Student: What surface does this minibinder cover on its target, a polysaccharide deacetylase family protein from Actinomadura?

The target sequence is MAVRTPQPVAAPPRKIDCRKRKCVALTFDDGPMSSTIKLLTILKQRKVRATFFLIGQNVARRPQVARWEVSGGHEVANHSYTHTDLARASSSRVRSELARTQSAIKRATGVTPKLMRPPYGSTDGTVASVTKKMKLAQILWTVDPNDWRDRNSKTVERRVVAATRPGYIVLMHDIHPTTVAAVPNIIKRLAAKGYVFVTISELYGRPLTPGKKYSRR

The starting binder is MSPEERWYRDRLAELDVIQTRLFFAIMNTPSSGDEAARLLAELLDYAAEYERVWDAYMEWKRRQ

Co-folded model of the target and the binder:
């Protein structure tokens, strides 16, 4: 052990009451990737927190980025190991995909996620049963700007700002540089409307029920 | 642990430290400056090297 990786100091917890504040949860699927690094600088500069639904393979290849997400006060969550359609997988495959990702995130960050998002939003009774046993709540969304399809920062910005209401969860993908480029103006315009940017756990302010699906506060 | 596995683990740990120092340097630098851009480019170079070493380590482990 000639060189030891410094453990990041976690950003302190916040007390935000989303019954009283206009809260929105910005969420980012499929990372970490190199574009995630720039996103983290934007979120720090703007003093906002978000939730990252991480692919286990990408965590294994970029564990330091996942660690930096946690140190920045962001929430990390499970997005399967290979991004396979879990509702089309056997129970044992669902368990393997989620367990390998829990292990990769724990190794990288020291955190065991309490949340998952099924790839493609694709879930069924088998996924619900496995996630219940693994103590994972299922998180969907209410705002989908289709950033992965159009790959246009102005379009993404416009759709997110137009569709967001208090308590909403925004689905984005930080693996796209056009998505990352949209984030500064999304934050600016929603903040001008009085929104506070919270993690999923802050949005609800209570433990979520394992296996259950949540789309908004 | 074999000398080969120790080499991979030591190199990955070294690259992790380098990247982390660069990341926190970026976080303490104004985001619009030339210095921040240089630090980010250097960080991305080390991130690519980490990934190459990681992929080589995983292939070496698969052959064991």

Tutor: Its two helices cover a mostly helical patch. The target offers hydrophobic Ile37, Leu40 and Trp68, polar Thr41, Gln45 and Gln64, and positively charged Lys44, Arg61, Arg62 and Arg67, with an N-terminal loop alongside. None of these binders has been made or tested, so all structures and binding effects are predictions.

Student: Is the first trial, E14T/L40W in the binder, likely to strengthen binding?

Tutor: No, it probably weakens it. Binder Trp40 packs against target Ile37, Lys38 and Thr41, which leucine hardly reached, while position 14 loses its faint touch on target Val3. Binder Leu43 also leaves Trp68, and binder Glu51 loses its salt bridge to Arg61. Those losses may outweigh the new packing.

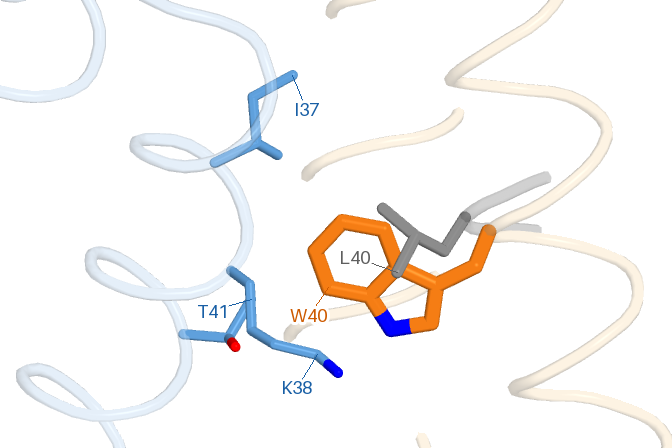
L40W beside target Ile37, Lys38 and Thr41, with the old side chain gray, the new one orange and target residues blue. Dashes in these pictures mark polar contacts in a single prediction; the description keeps to bonds found in a majority of the models.

Student: How does Q19I compare with the best design so far, still the starting one?

Tutor: It probably underperforms it. Binder Gln19 hydrogen-bonds to target Gln64 and packs against both it and Trp68. Isoleucine keeps only the Gln64 packing, and binder Phe23 slips off target Leu40. A short, branched side chain may fit poorly here.

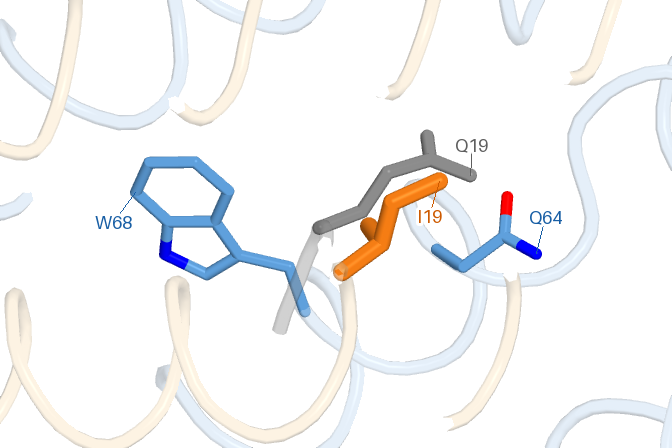
Q19I with target Gln64 and Trp68.

Student: How would you characterise the outcome of F23E?

Tutor: Severely impaired binding is predicted. Binder Phe23 rests against target Leu40 and Trp68, whereas the glutamate variant cannot be placed on the target with confidence. Burying a charge against those hydrophobic residues is presumably costly.

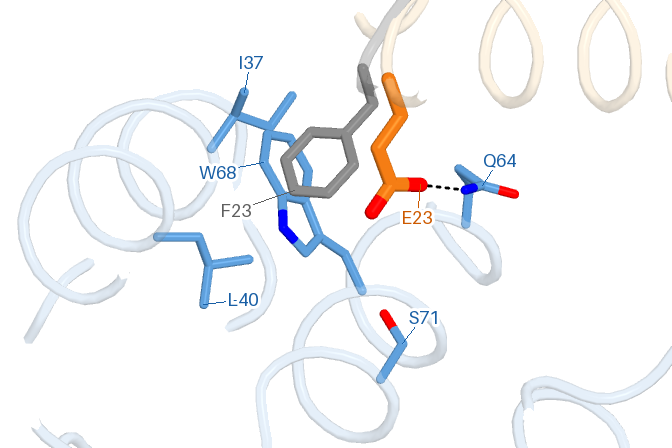
F23E among target Ile37, Leu40, Gln64, Trp68 and Ser71.

Student: If the binder carried F23M, would it bind more strongly?

Tutor: No, it would be expected to weaken. Methionine keeps the contact with target Trp68 but misses Leu40, suggesting that hydrophobicity alone cannot replace the ring's breadth.

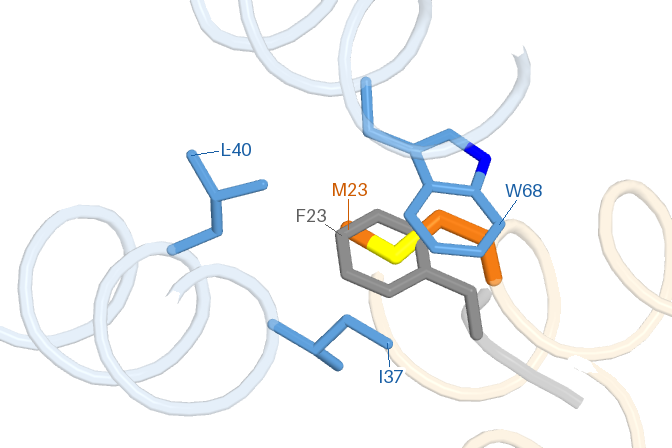
F23M with target Ile37, Leu40 and Trp68.

Student: Is P30L likely to strengthen binding?

Tutor: Yes, likely. Pro30, in the binder's connecting loop, has no consistent contact, while leucine lies against target Thr41, Lys44 and Gln45. Even polar residues have carbon-rich stretches that a leucine can cover, which may explain the gain. P30L is carried forward.

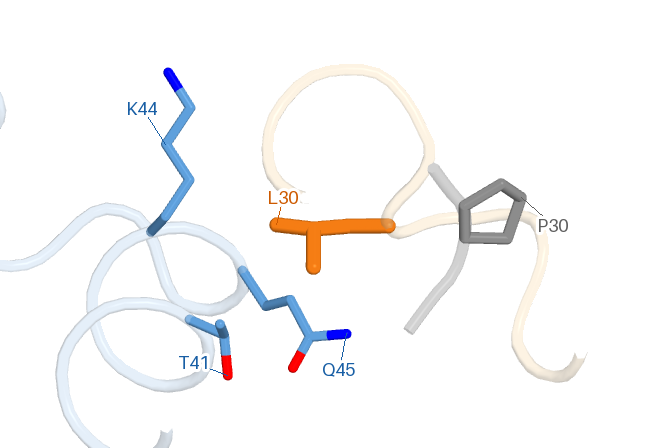
P30L with target Thr41, Lys44 and Gln45.

Student: How does L43M/E51W measure up to the best design so far?

Tutor: It probably falls far short. Binder Leu43 packs against target Ile37 and Trp68, and binder Glu51 forms salt bridges with Arg61 and Arg62. With both replaced, no reliable bound arrangement emerges, and either substitution could be responsible.

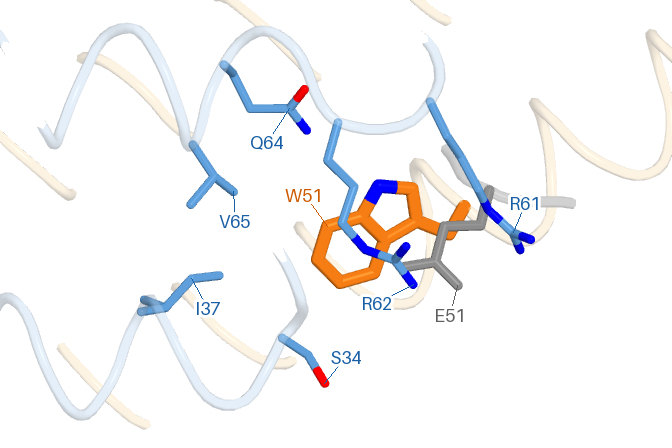
E51W with target Ser34, Ile37, Arg61, Arg62, Gln64 and Val65.

Student: What is the binding outcome of E51K/D55S?

Tutor: Greatly impaired binding, by prediction. Binder Lys51 puts a positive charge near target Arg62, and Ser55 gives up the aspartate's salt bridge to Arg61. Repulsion and lost attraction plausibly both contribute.

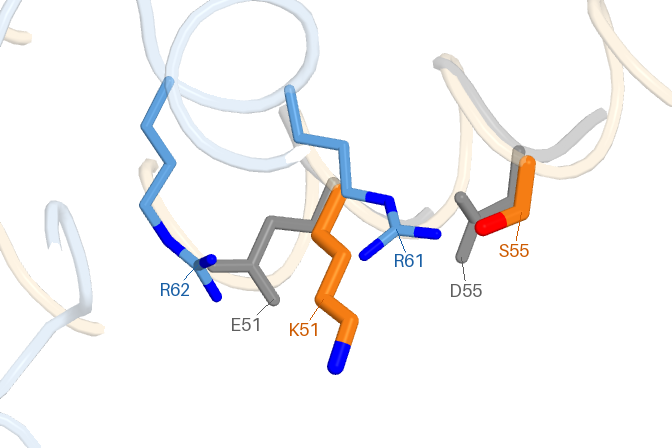
E51K/D55S facing target Arg61 and Arg62.

Student: Would the binder hold on more tightly with F24Y?

Tutor: No, predicted binding stays about the same. Binder Phe24 has no steady partner, and tyrosine adds a hydrogen bond to target Ser71. Such a bond may merely replace one with water. The substitution is not kept here.

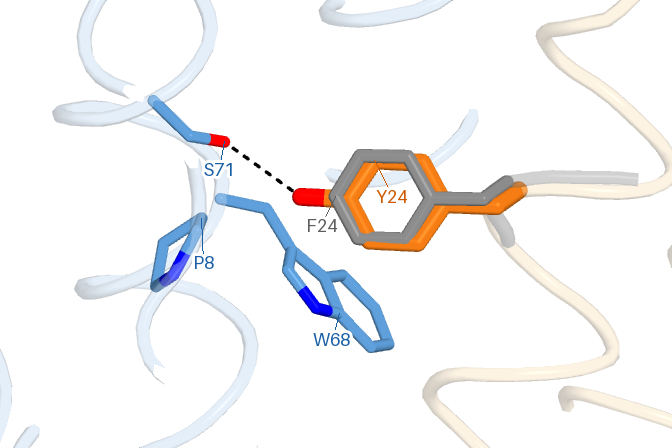
F24Y near target Pro8, Trp68 and Ser71.

Student: Is F23N likely to improve binding?

Tutor: No, it probably weakens it greatly. Asparagine still touches target Trp68 but not Leu40, and binder Gln19 loses its hydrogen bond to Gln64. A small polar amide seems a poor cover for this hydrophobic surface.

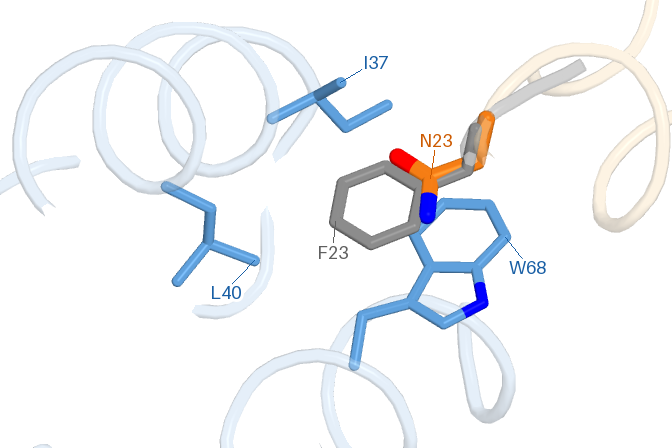
F23N with target Ile37, Leu40 and Trp68.

Student: How does D10N/F23Q fare against the best design so far?

Tutor: It probably does far worse. Binder position 10 has no stable contact either way. Gln23 retains target Trp68 without Leu40, and binder Leu30 leaves Lys44 and Gln45. The resemblance to F23N points to position 23, though this trial cannot separate the substitutions.

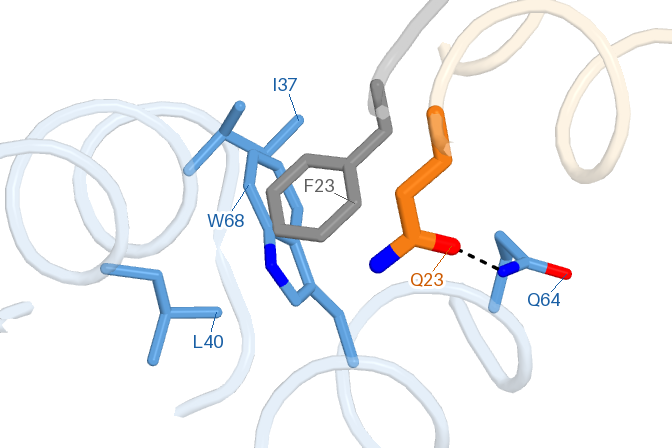
F23Q with target Ile37, Leu40, Gln64 and Trp68.

Student: How would you describe the outcome of Q19M?

Tutor: Improved binding is predicted. Methionine gives up the hydrogen bond to target Gln64 but packs against both Gln64 and Trp68, while binder Asp16 and Tyr50 gain contacts with Gln64. Unlike isoleucine, it is long and unbranched, which may let it preserve glutamine's reach with a more hydrophobic surface. Q19M joins P30L.

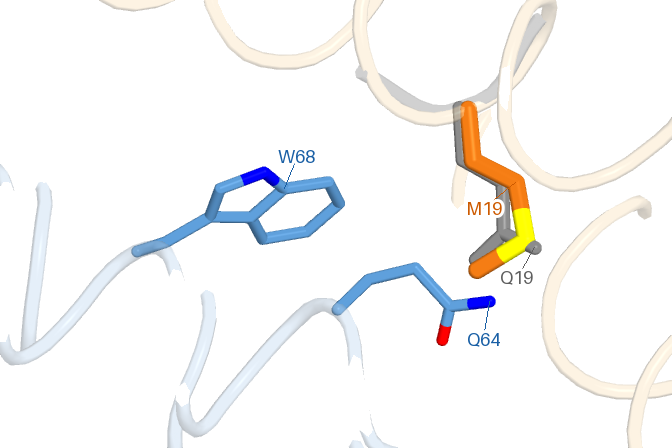
Q19M with target Gln64 and Trp68.

Student: If the binder carried F24Y/E51D, would binding get stronger?

Tutor: Yes, it is expected to. Binder Tyr24 now packs against target Pro8, and the shorter Asp51 keeps the salt bridges to Arg61 and Arg62. Binder Val17 settles against target Val3 and Thr5, and Thr20 hydrogen-bonds to Trp68, although Met19 leaves Gln64 and Leu30 leaves Thr41. F24Y alone looked neutral before Q19M, but E51D has no trial of its own, so the credit stays with the pair. Both are kept.

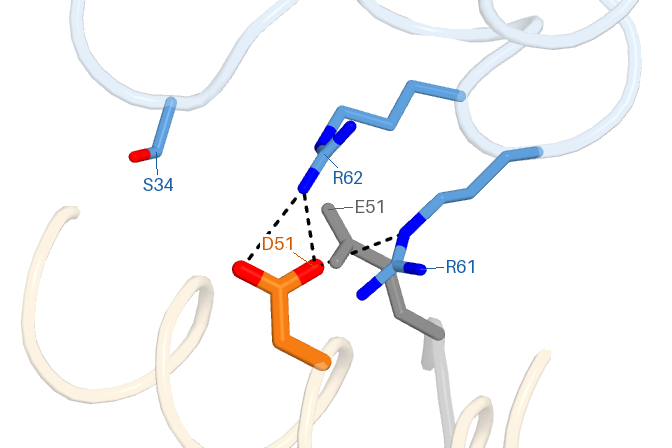
E51D with target Ser34, Arg61 and Arg62.

Student: Is A13Q likely to strengthen binding?

Tutor: No, it is probably neutral. Binder Ala13 has no lasting contact, and glutamine reaches target Thr5 with a hydrogen bond. As with Ser71 earlier, the extra bond seems to add little, and alanine stays.

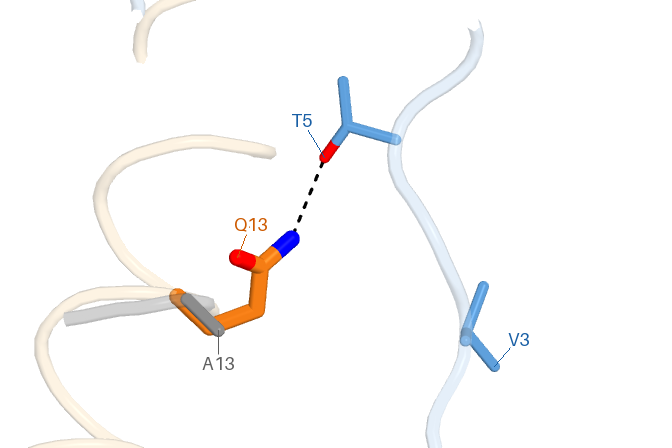
A13Q near target Val3 and Thr5.

Student: How does F23S/W54E compare with the best design so far?

Tutor: It probably underperforms it by a wide margin. Binder Glu54 trades tryptophan's packing on target Arg61 for salt bridges to Arg61 and Arg62. Ser23 touches Trp68 but loses Leu40, and binder Thr20 comes away from Trp68. The new charge pairs apparently cannot compensate for removing both aromatic side chains.

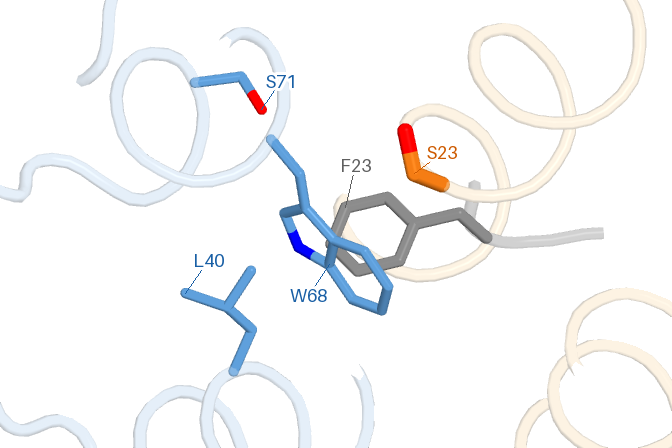
F23S with target Leu40, Trp68 and Ser71.

Student: What outcome does D51L have?

Tutor: Impaired binding is predicted. Binder Leu51 packs against target Arg61 and Arg62 but cannot form aspartate's salt bridges, and binder Thr20 loses Trp68. This single substitution suggests that the negative charge matters more than covering the arginines.

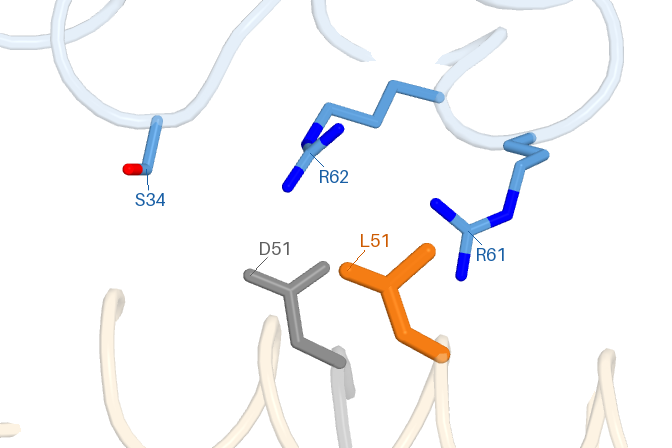
D51L with target Ser34, Arg61 and Arg62.

Student: Would T20Y make the binder grip more strongly?

Tutor: No, the modelled binding weakens instead. Binder Thr20 fits against target Thr5, Pro6 and Trp68, hydrogen-bonding to the last. Tyrosine keeps only Pro6, and binder Tyr24 leaves Pro8. The ring may be too bulky for this space.

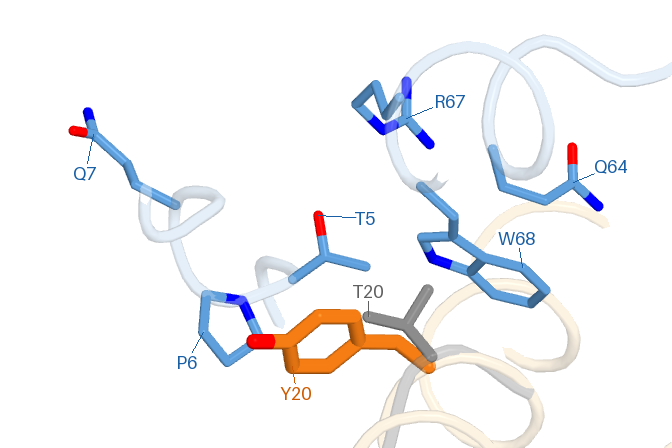
T20Y among target Thr5, Pro6, Gln7, Gln64, Arg67 and Trp68.

Student: Is D55E likely to strengthen binding?

Tutor: No, it is probably neutral. Either acid at binder position 55 forms a salt bridge with target Arg61, whose flexibility may accommodate both lengths. Aspartate stays.

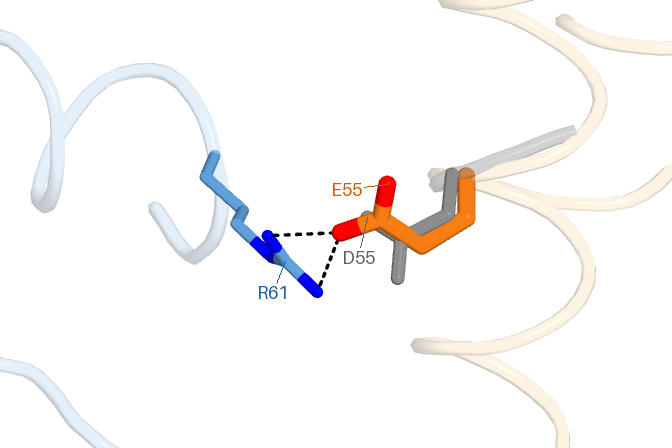
D55E with target Arg61.

Student: Which design is best overall?

Tutor: The one carrying Q19M/F24Y/P30L/E51D, which has a confidently modelled interface and is predicted to bind far better than the start.

Its sequence is MSPEERWYRDRLAELDVIMTRLFYAIMNTLSSGDEAARLLAELLDYAAEYDRVWDAYMEWKRRQ

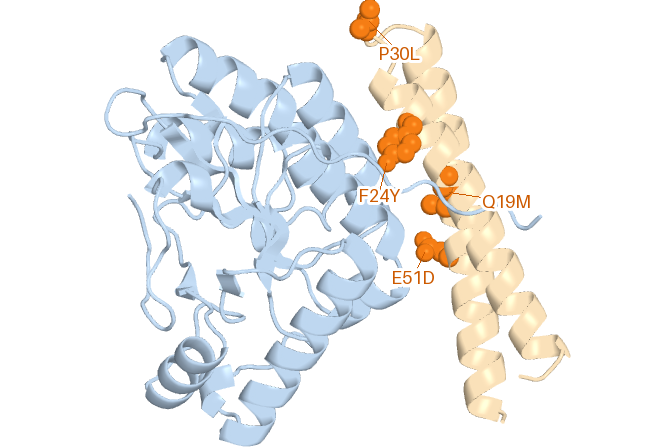
The final complex, with the target pale blue, the binder pale orange and side chains that differ from the start as orange spheres.

Student: What does this target want from a binder?

Tutor: The predictions favor a hydrophobic centre flanked by acids. Binder Phe23 spans target Leu40 and Trp68, and every variant replacing it fares worse. Beside it, Trp68 suits a long, flexible Met19 and a compact Thr20. Binder Val17 and Tyr24 meet the target's N-terminal loop, Ile26 and Met27 cover Thr41, and Leu43 and Leu44 cover Ile37. Leucine is favored over proline at binder position 30, although its contacts do not persist in the final model.

Facing target Arg61 and Arg62, the predictions favor acids at binder positions 51 and 55, with Tyr50 and Trp54 alongside, while binder Asp16 pairs with Arg67. They argue against polar or charged residues at 23, branched isoleucine at 19, a bulky ring at 20, and giving up the negative charge at 51. Extra hydrogen bonds at the rim bring little predicted gain by themselves.